Shaping a minibinder against alkylmercury lyase

A tryptophan on one of the target's helices lay at the heart of this binding site, surrounded by side chains from the binder's helix and sheet. The target was an alkylmercury lyase from Actinomycetota, and the binder was a 77-residue miniprotein. All structures and effects on binding were computed, not measured.

Target sequence: MNEIDSEVRVEIYRHFVDAGVAPTYLDIAQAVHVDPADALAAFRRLADDHVIVLAPGSTYIWMANPFSAMPTDFTVRAGGRQWWGNCIWDALGIVALLGEDAEVSTSCPDCGESLTVSVVDGRVGHDHRVVHYSIPAARWWDDIGAT

Starting binder: RKIRRKLTFDLDDFFDDPEDQIDEVVASWENQFGEVFEDDDGNYYVELPLGDDDFMLRFYVDKKKRELTVELIVDDN

Predicted starting complex, target first:
């Protein structure tokens, strides 16, 4: 991977963390101080390498693991912002990238009721205030393939 | 190991029979990430590269501790 592609990749993650949304290639060009054409070429090389997924026929990021640019059933909330992952492992990976306390929200695959997991001081636990039924985390990985 | 963050998921806190859940975790990782690796102690892990070799998420389950961790691994250089 060349130096510009490495800088662009890191900036994509930083932008997700700071802004809560995917960057455009123009956002990246400004942030890493390259011409827009060079930033777009980097997006296309990263997509060709399966590092990111661009929306079909566009220049917009759809996914950059662990982040989804689109809302999913796995929401991470911290500091008044939110992010989305495609599975529980992506969501926990987002929390690790944030480096702060966070809450992961999803739904019970059996009943559709809200499930919330808290991460405090690096420990994953139940958030009793949000989950009336206190569904254990086991349900998440029993149903990960259903997404 | 360089700069990293670590999340800890104690399976004993969540399950009556946490040893059975380790097999389910591995099955889930196989489904989501494909290949699951085993270390010399017989514990399972997967790594999700985020960049160059030194920038990754690592998911690890320790069978003896019955503990799952999620680590962000970042090289200082």

Each step changed the reference, meaning the best binder so far, and was compared with it.

Step 1 was Arg5Leu/Gln32Glu. Arg5, on the binder's first strand, hydrogen-bonded to the backbone of target Leu97 and touched Gly99, while the helix residue Gln32 rested on target Cys87. The pair was expected to reduce affinity sharply. Leu5 met target Ala96 and Glu32 stayed on Cys87, but the binder shifted and lost backbone hydrogen bonds to target Gly122 and Val124. Either change could have been responsible.

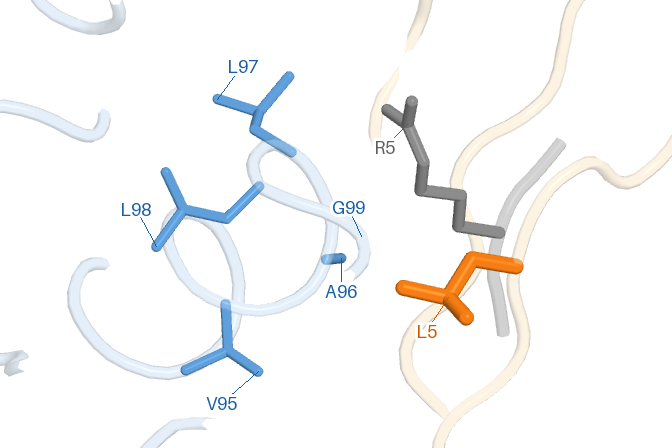
Arg5Leu beside target Ala96, Leu97 and Gly99, with the old side chain gray, the new one orange and the target's residues blue. Here and below, any dashes link polar atoms that lie close in one sampled model; the text follows the consensus of the predictions, so the two can differ.

Step 2, Gln21Asp/Gln32His, replaced two helix glutamines, one grazing target Ala138 and Trp141, the other lying on Cys87. This design was expected to enhance affinity and became the reference. Asp21 made no lasting contact, and His32 remained on target Cys87. The ring may have fitted better there, though neither change was tested alone.

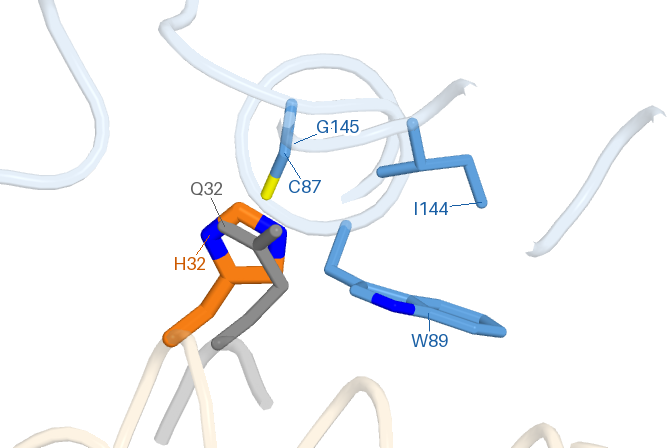
Gln32His near target Cys87 and Trp89.

In step 3, Arg5Lys/Phe9Lys altered the first strand, where Arg5 touched target Gly99 and Phe9 sat against target Leu92, Val124 and Trp141. A large reduction in affinity was expected. Neither lysine held a contact, the binder moved, and its strand came unpaired from the target. A charge in Phe9's greasy surroundings was a plausible cause.

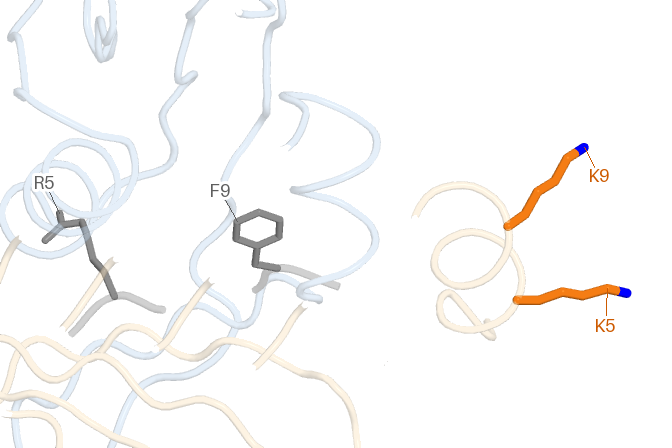
Arg5Lys/Phe9Lys, with the old binder laid onto the new pose.

Step 4 tried Val25Ile, at a helix position touching target Trp89. Predicted affinity was essentially unchanged, so the valine stayed. Isoleucine met the same tryptophan, and its extra carbon apparently added little.

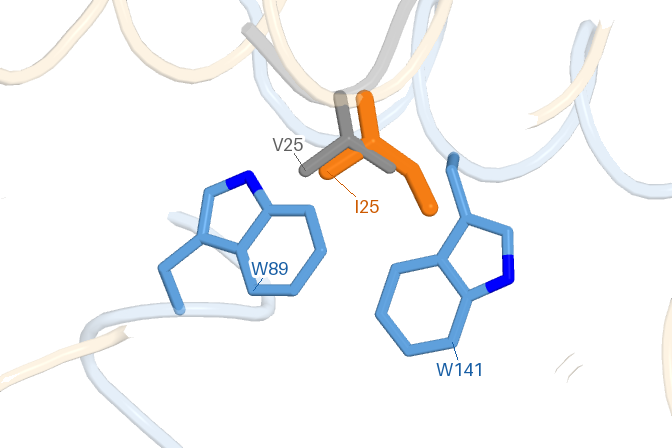
Val25Ile with target Trp89 and Trp141.

Step 5, Ser28Phe, replaced a helix serine that both touched and hydrogen-bonded to target Trp89. It was expected to reduce affinity. The phenylalanine reached target Cys87, Trp89 and Ile144, but the wider contact probably could not repay the lost hydrogen bond or the cost of fitting a bulky ring.

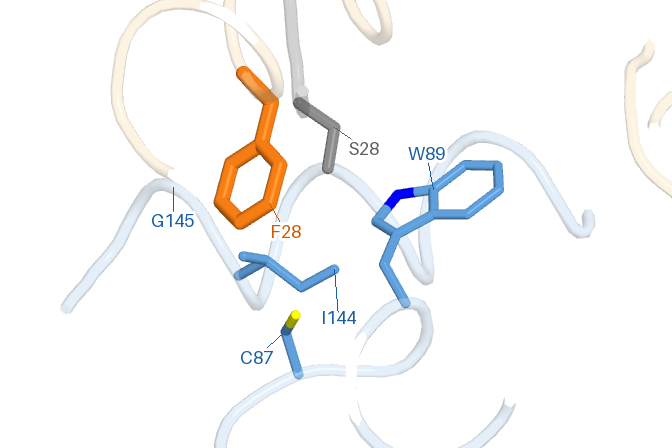
Ser28Phe among target Cys87, Trp89 and Ile144.

Lys6Trp/Glu24Lys followed in step 6. Lys6 on the first strand brushed target Gly122, and Glu24 on the helix lay against target Ala138. Expected affinity fell. Trp6 gained no real contact, while Lys24 left Ala138 and only skimmed target Asp142. Lost helix packing may have contributed.

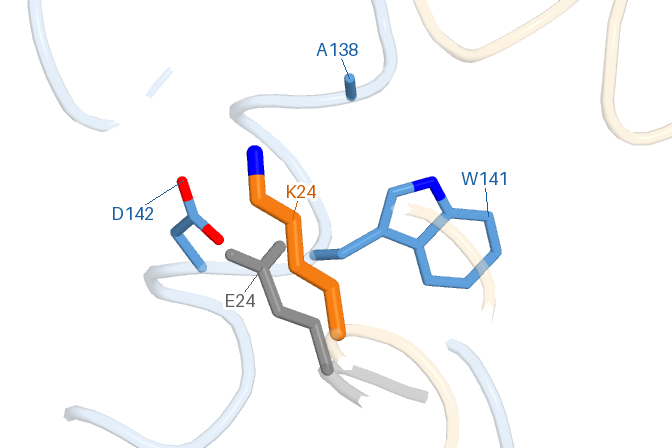
Glu24Lys near target Ala138, Trp141 and Asp142.

Step 7 was His32Leu/Leu68Ile, involving the histidine on target Cys87 and a fifth-strand leucine on target Trp89. Affinity was expected to hold steady, and the reference stood. Ile68 kept the tryptophan contact, while Leu32 only grazed target Cys87 and Trp89. New packing along the binder's first strand may have offset the looser fit.

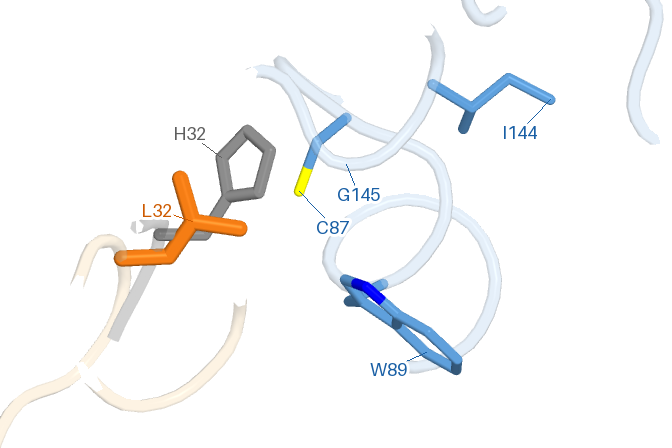
His32Leu beside target Cys87 and Trp89.

In step 8, Val70Phe enlarged a fifth-strand residue resting on target Leu92. The change was expected to reduce affinity. The ring touched both Leu92 and Trp89 of the target, but binder Leu7 lost target Ala96 and binder Phe14 lost target His126. The added bulk seemingly disturbed packing elsewhere.

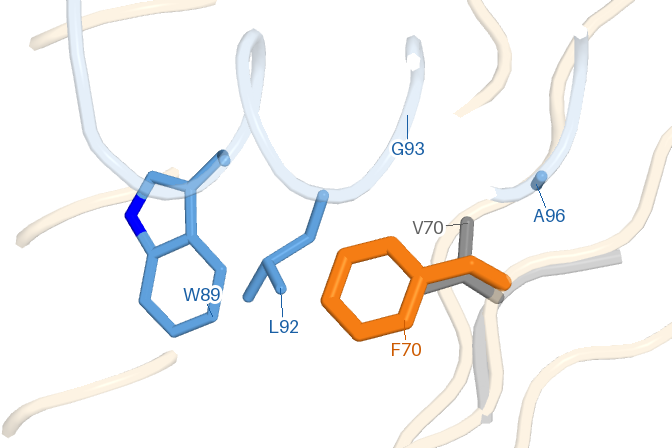
Val70Phe with target Trp89, Leu92 and Ala96.

Step 9 combined Lys6Leu/Asp13His. Lys6 lightly touched target Gly122, while the loop residue Asp13 leaned on target His126 and made a backbone hydrogen bond to it. The prediction was for reduced affinity. Leu6 remained peripheral and His13 scarcely reached His126, suggesting that the loop had lost a useful tether.

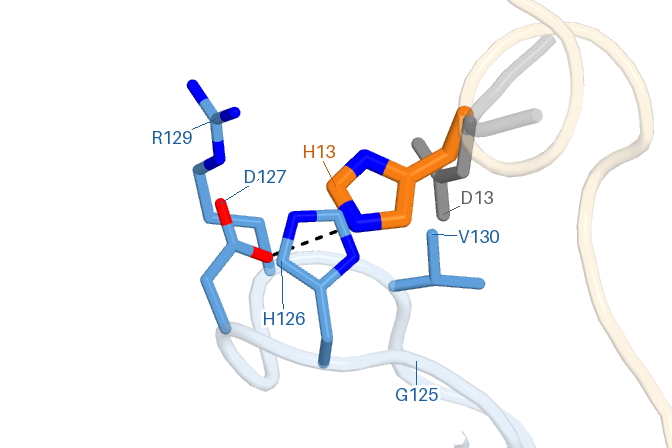
Asp13His near target Gly125, His126 and Asp127, with the old binder laid onto the new pose.

Step 10, Phe15Arg/Leu68Ala, changed a loop residue lying on target Ala137 and Trp141, along with the leucine on target Trp89. Expected affinity was about the same, and neither change was kept. Arg15 only brushed target Tyr133 and Ile135, Ala68 still touched Trp89, and binder Ser28 lost its hydrogen bond. Binder Phe9 and Val70 now reached target Trp89, perhaps making up the difference.

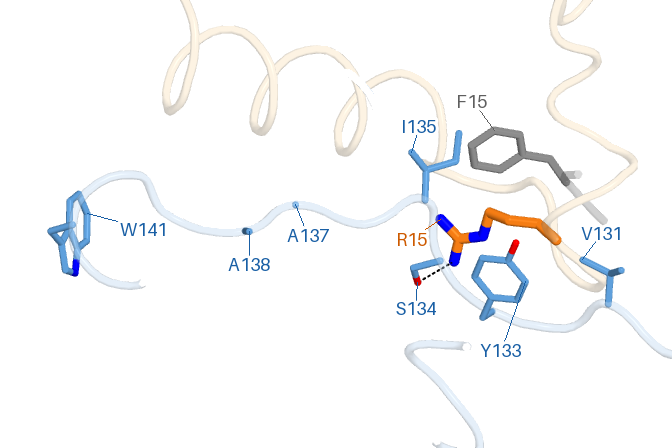
Phe15Arg near target Tyr133, Ile135, Ala137 and Trp141.

Step 11 was Phe9Leu, at the first-strand position facing target Leu92, Val124 and Trp141. It was expected to enhance affinity and was carried forward. Leu9 settled on Val124, while binder Leu7 picked up target Leu92. Unlike the earlier lysine, leucine kept the position hydrophobic, and its smaller size may have let the strand sit more comfortably.

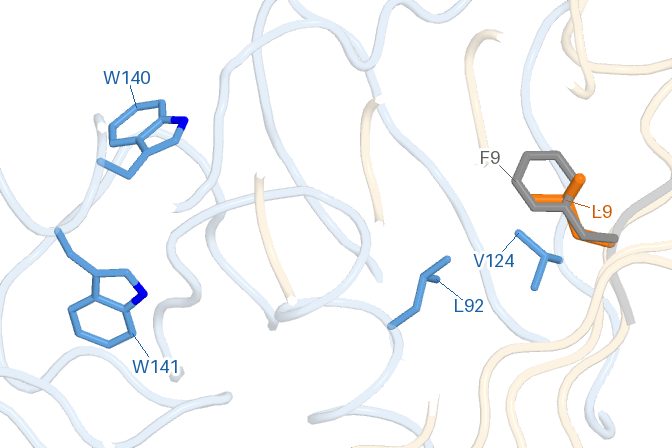
Phe9Leu among target Leu92, Val124, Trp140 and Trp141.

In step 12, Asn31Glu altered a helix residue with no lasting target contact. No real difference in affinity was expected, and the asparagine stayed. Glutamate just reached target Gly145 and Ala146, probably too lightly to matter.

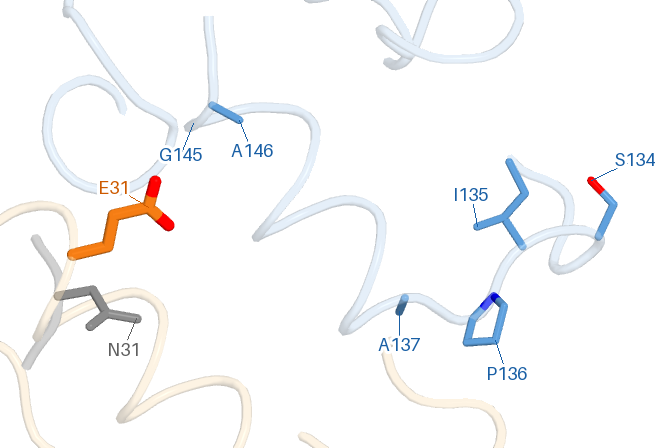
Asn31Glu near target Gly145 and Ala146.

Step 13 brought Leu7Arg/Asp13Ile. Leu7 on the first strand nestled among target Leu92, Val95, Ala96 and Val119, and Asp13 made its backbone hydrogen bond to target His126. Together they were expected to reduce affinity greatly. Neither new residue held on to the target, the binder shifted, and the strand pairing was lost. Arginine was probably a poor match for that nonpolar patch, although the loop change may have shared the blame.

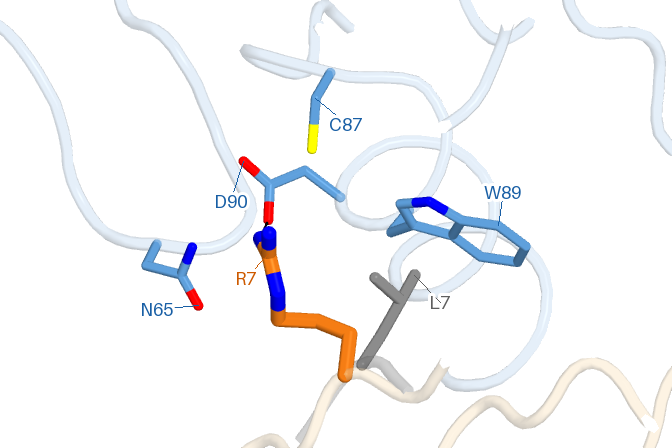
Leu7Arg with target Asn65, Cys87, Trp89 and Asp90, the old binder laid onto the new pose.

Step 14 was Glu24Asp/Leu48Tyr. In this reference Glu24 had no steady partner, and Leu48 on the third strand touched target Asn65. Predicted affinity stayed level, so the pair was dropped. Asp24 grazed target Ala138 and Tyr48 kept Asn65, apparently offering little new.

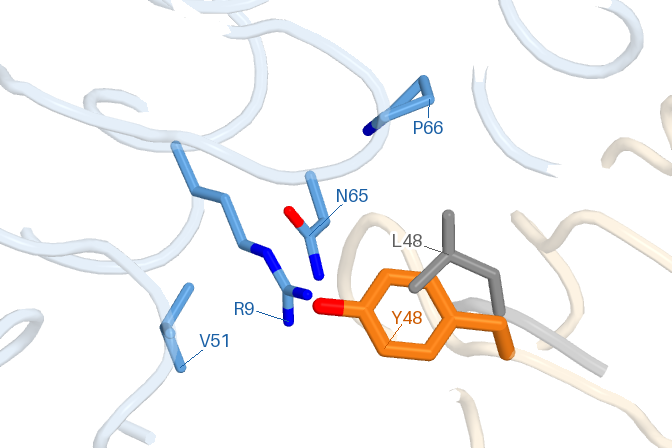
Leu48Tyr beside target Arg9, Asn65 and Pro66.

Step 15, Thr8Ile, changed the first-strand residue whose backbone paired with target Gly122 and Val124. It was expected to leave affinity much as it was and was not adopted. Isoleucine made the same hydrogen bonds, presumably because they needed only main-chain atoms.

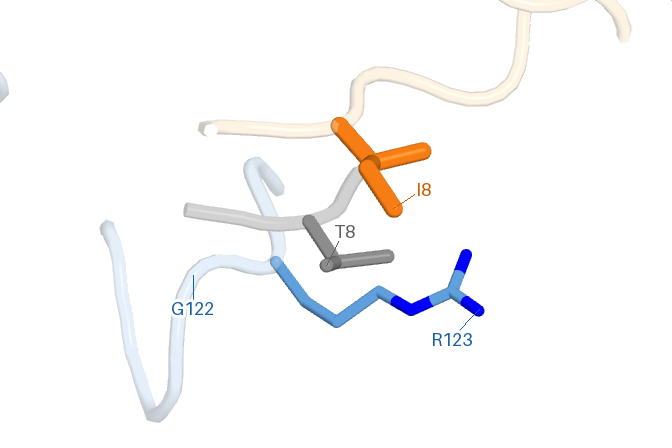
Thr8Ile next to target Gly122 and Arg123.

Step 16 turned to a binder loop with Leu50Val/Gly51Tyr. Leu50 lay on target Tyr13 and Leu97, and Gly51 skimmed target Arg9. The pair was expected to enhance affinity and became the reference. Val50 kept both contacts, while Tyr51 packed against target Val10, Tyr13 and Leu97 and formed a backbone hydrogen bond with Val10. Binder Asp53 gained a salt bridge to target Arg9, though some nearby contacts disappeared. Covering more hydrophobic surface was a likely benefit, but the changes were not separated.

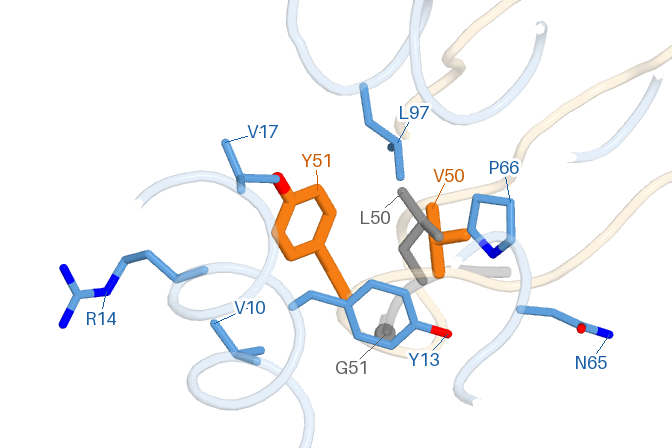
Leu50Val/Gly51Tyr with target Val10, Tyr13 and Leu97.

That design was the best overall. It carried Phe9Leu/Gln21Asp/Gln32His/Leu50Val/Gly51Tyr, had a confidently modelled interface, and was expected to have far greater affinity than the starting binder.

Final binder: RKIRRKLTLDLDDFFDDPEDDIDEVVASWENHFGEVFEDDDGNYYVELPVYDDDFMLRFYVDKKKRELTVELIVDDN

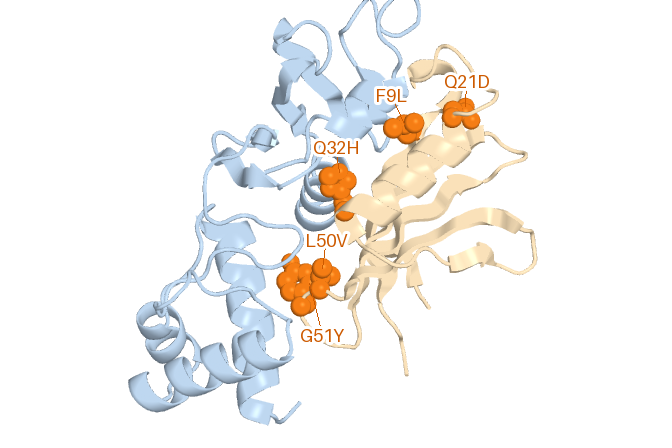
The final complex, with the target pale blue, the binder pale orange and side chains that differ from the start as orange spheres.

The predictions favored a first strand paired to target Gly122 and Val124 through the backbone of binder position 8, flanked by leucines at 7 and 9. Around target Trp89, they favored hydrophobic packing from binder positions 25, 29, 33, 59 and 68, with serine at 28 and valine at 70 preferred over phenylalanine. The binder pair Asp21 and His32 also did well, as did Val50 and Tyr51 over target Val10, Tyr13 and Leu97.

The main thing to avoid was unseating that first strand. Every large predicted loss broke its pairing, in designs that replaced binder Arg5 or put a positive charge at 7 or 9. Both designs that replaced binder Asp13 also fared worse, though all of these changes came with a partner.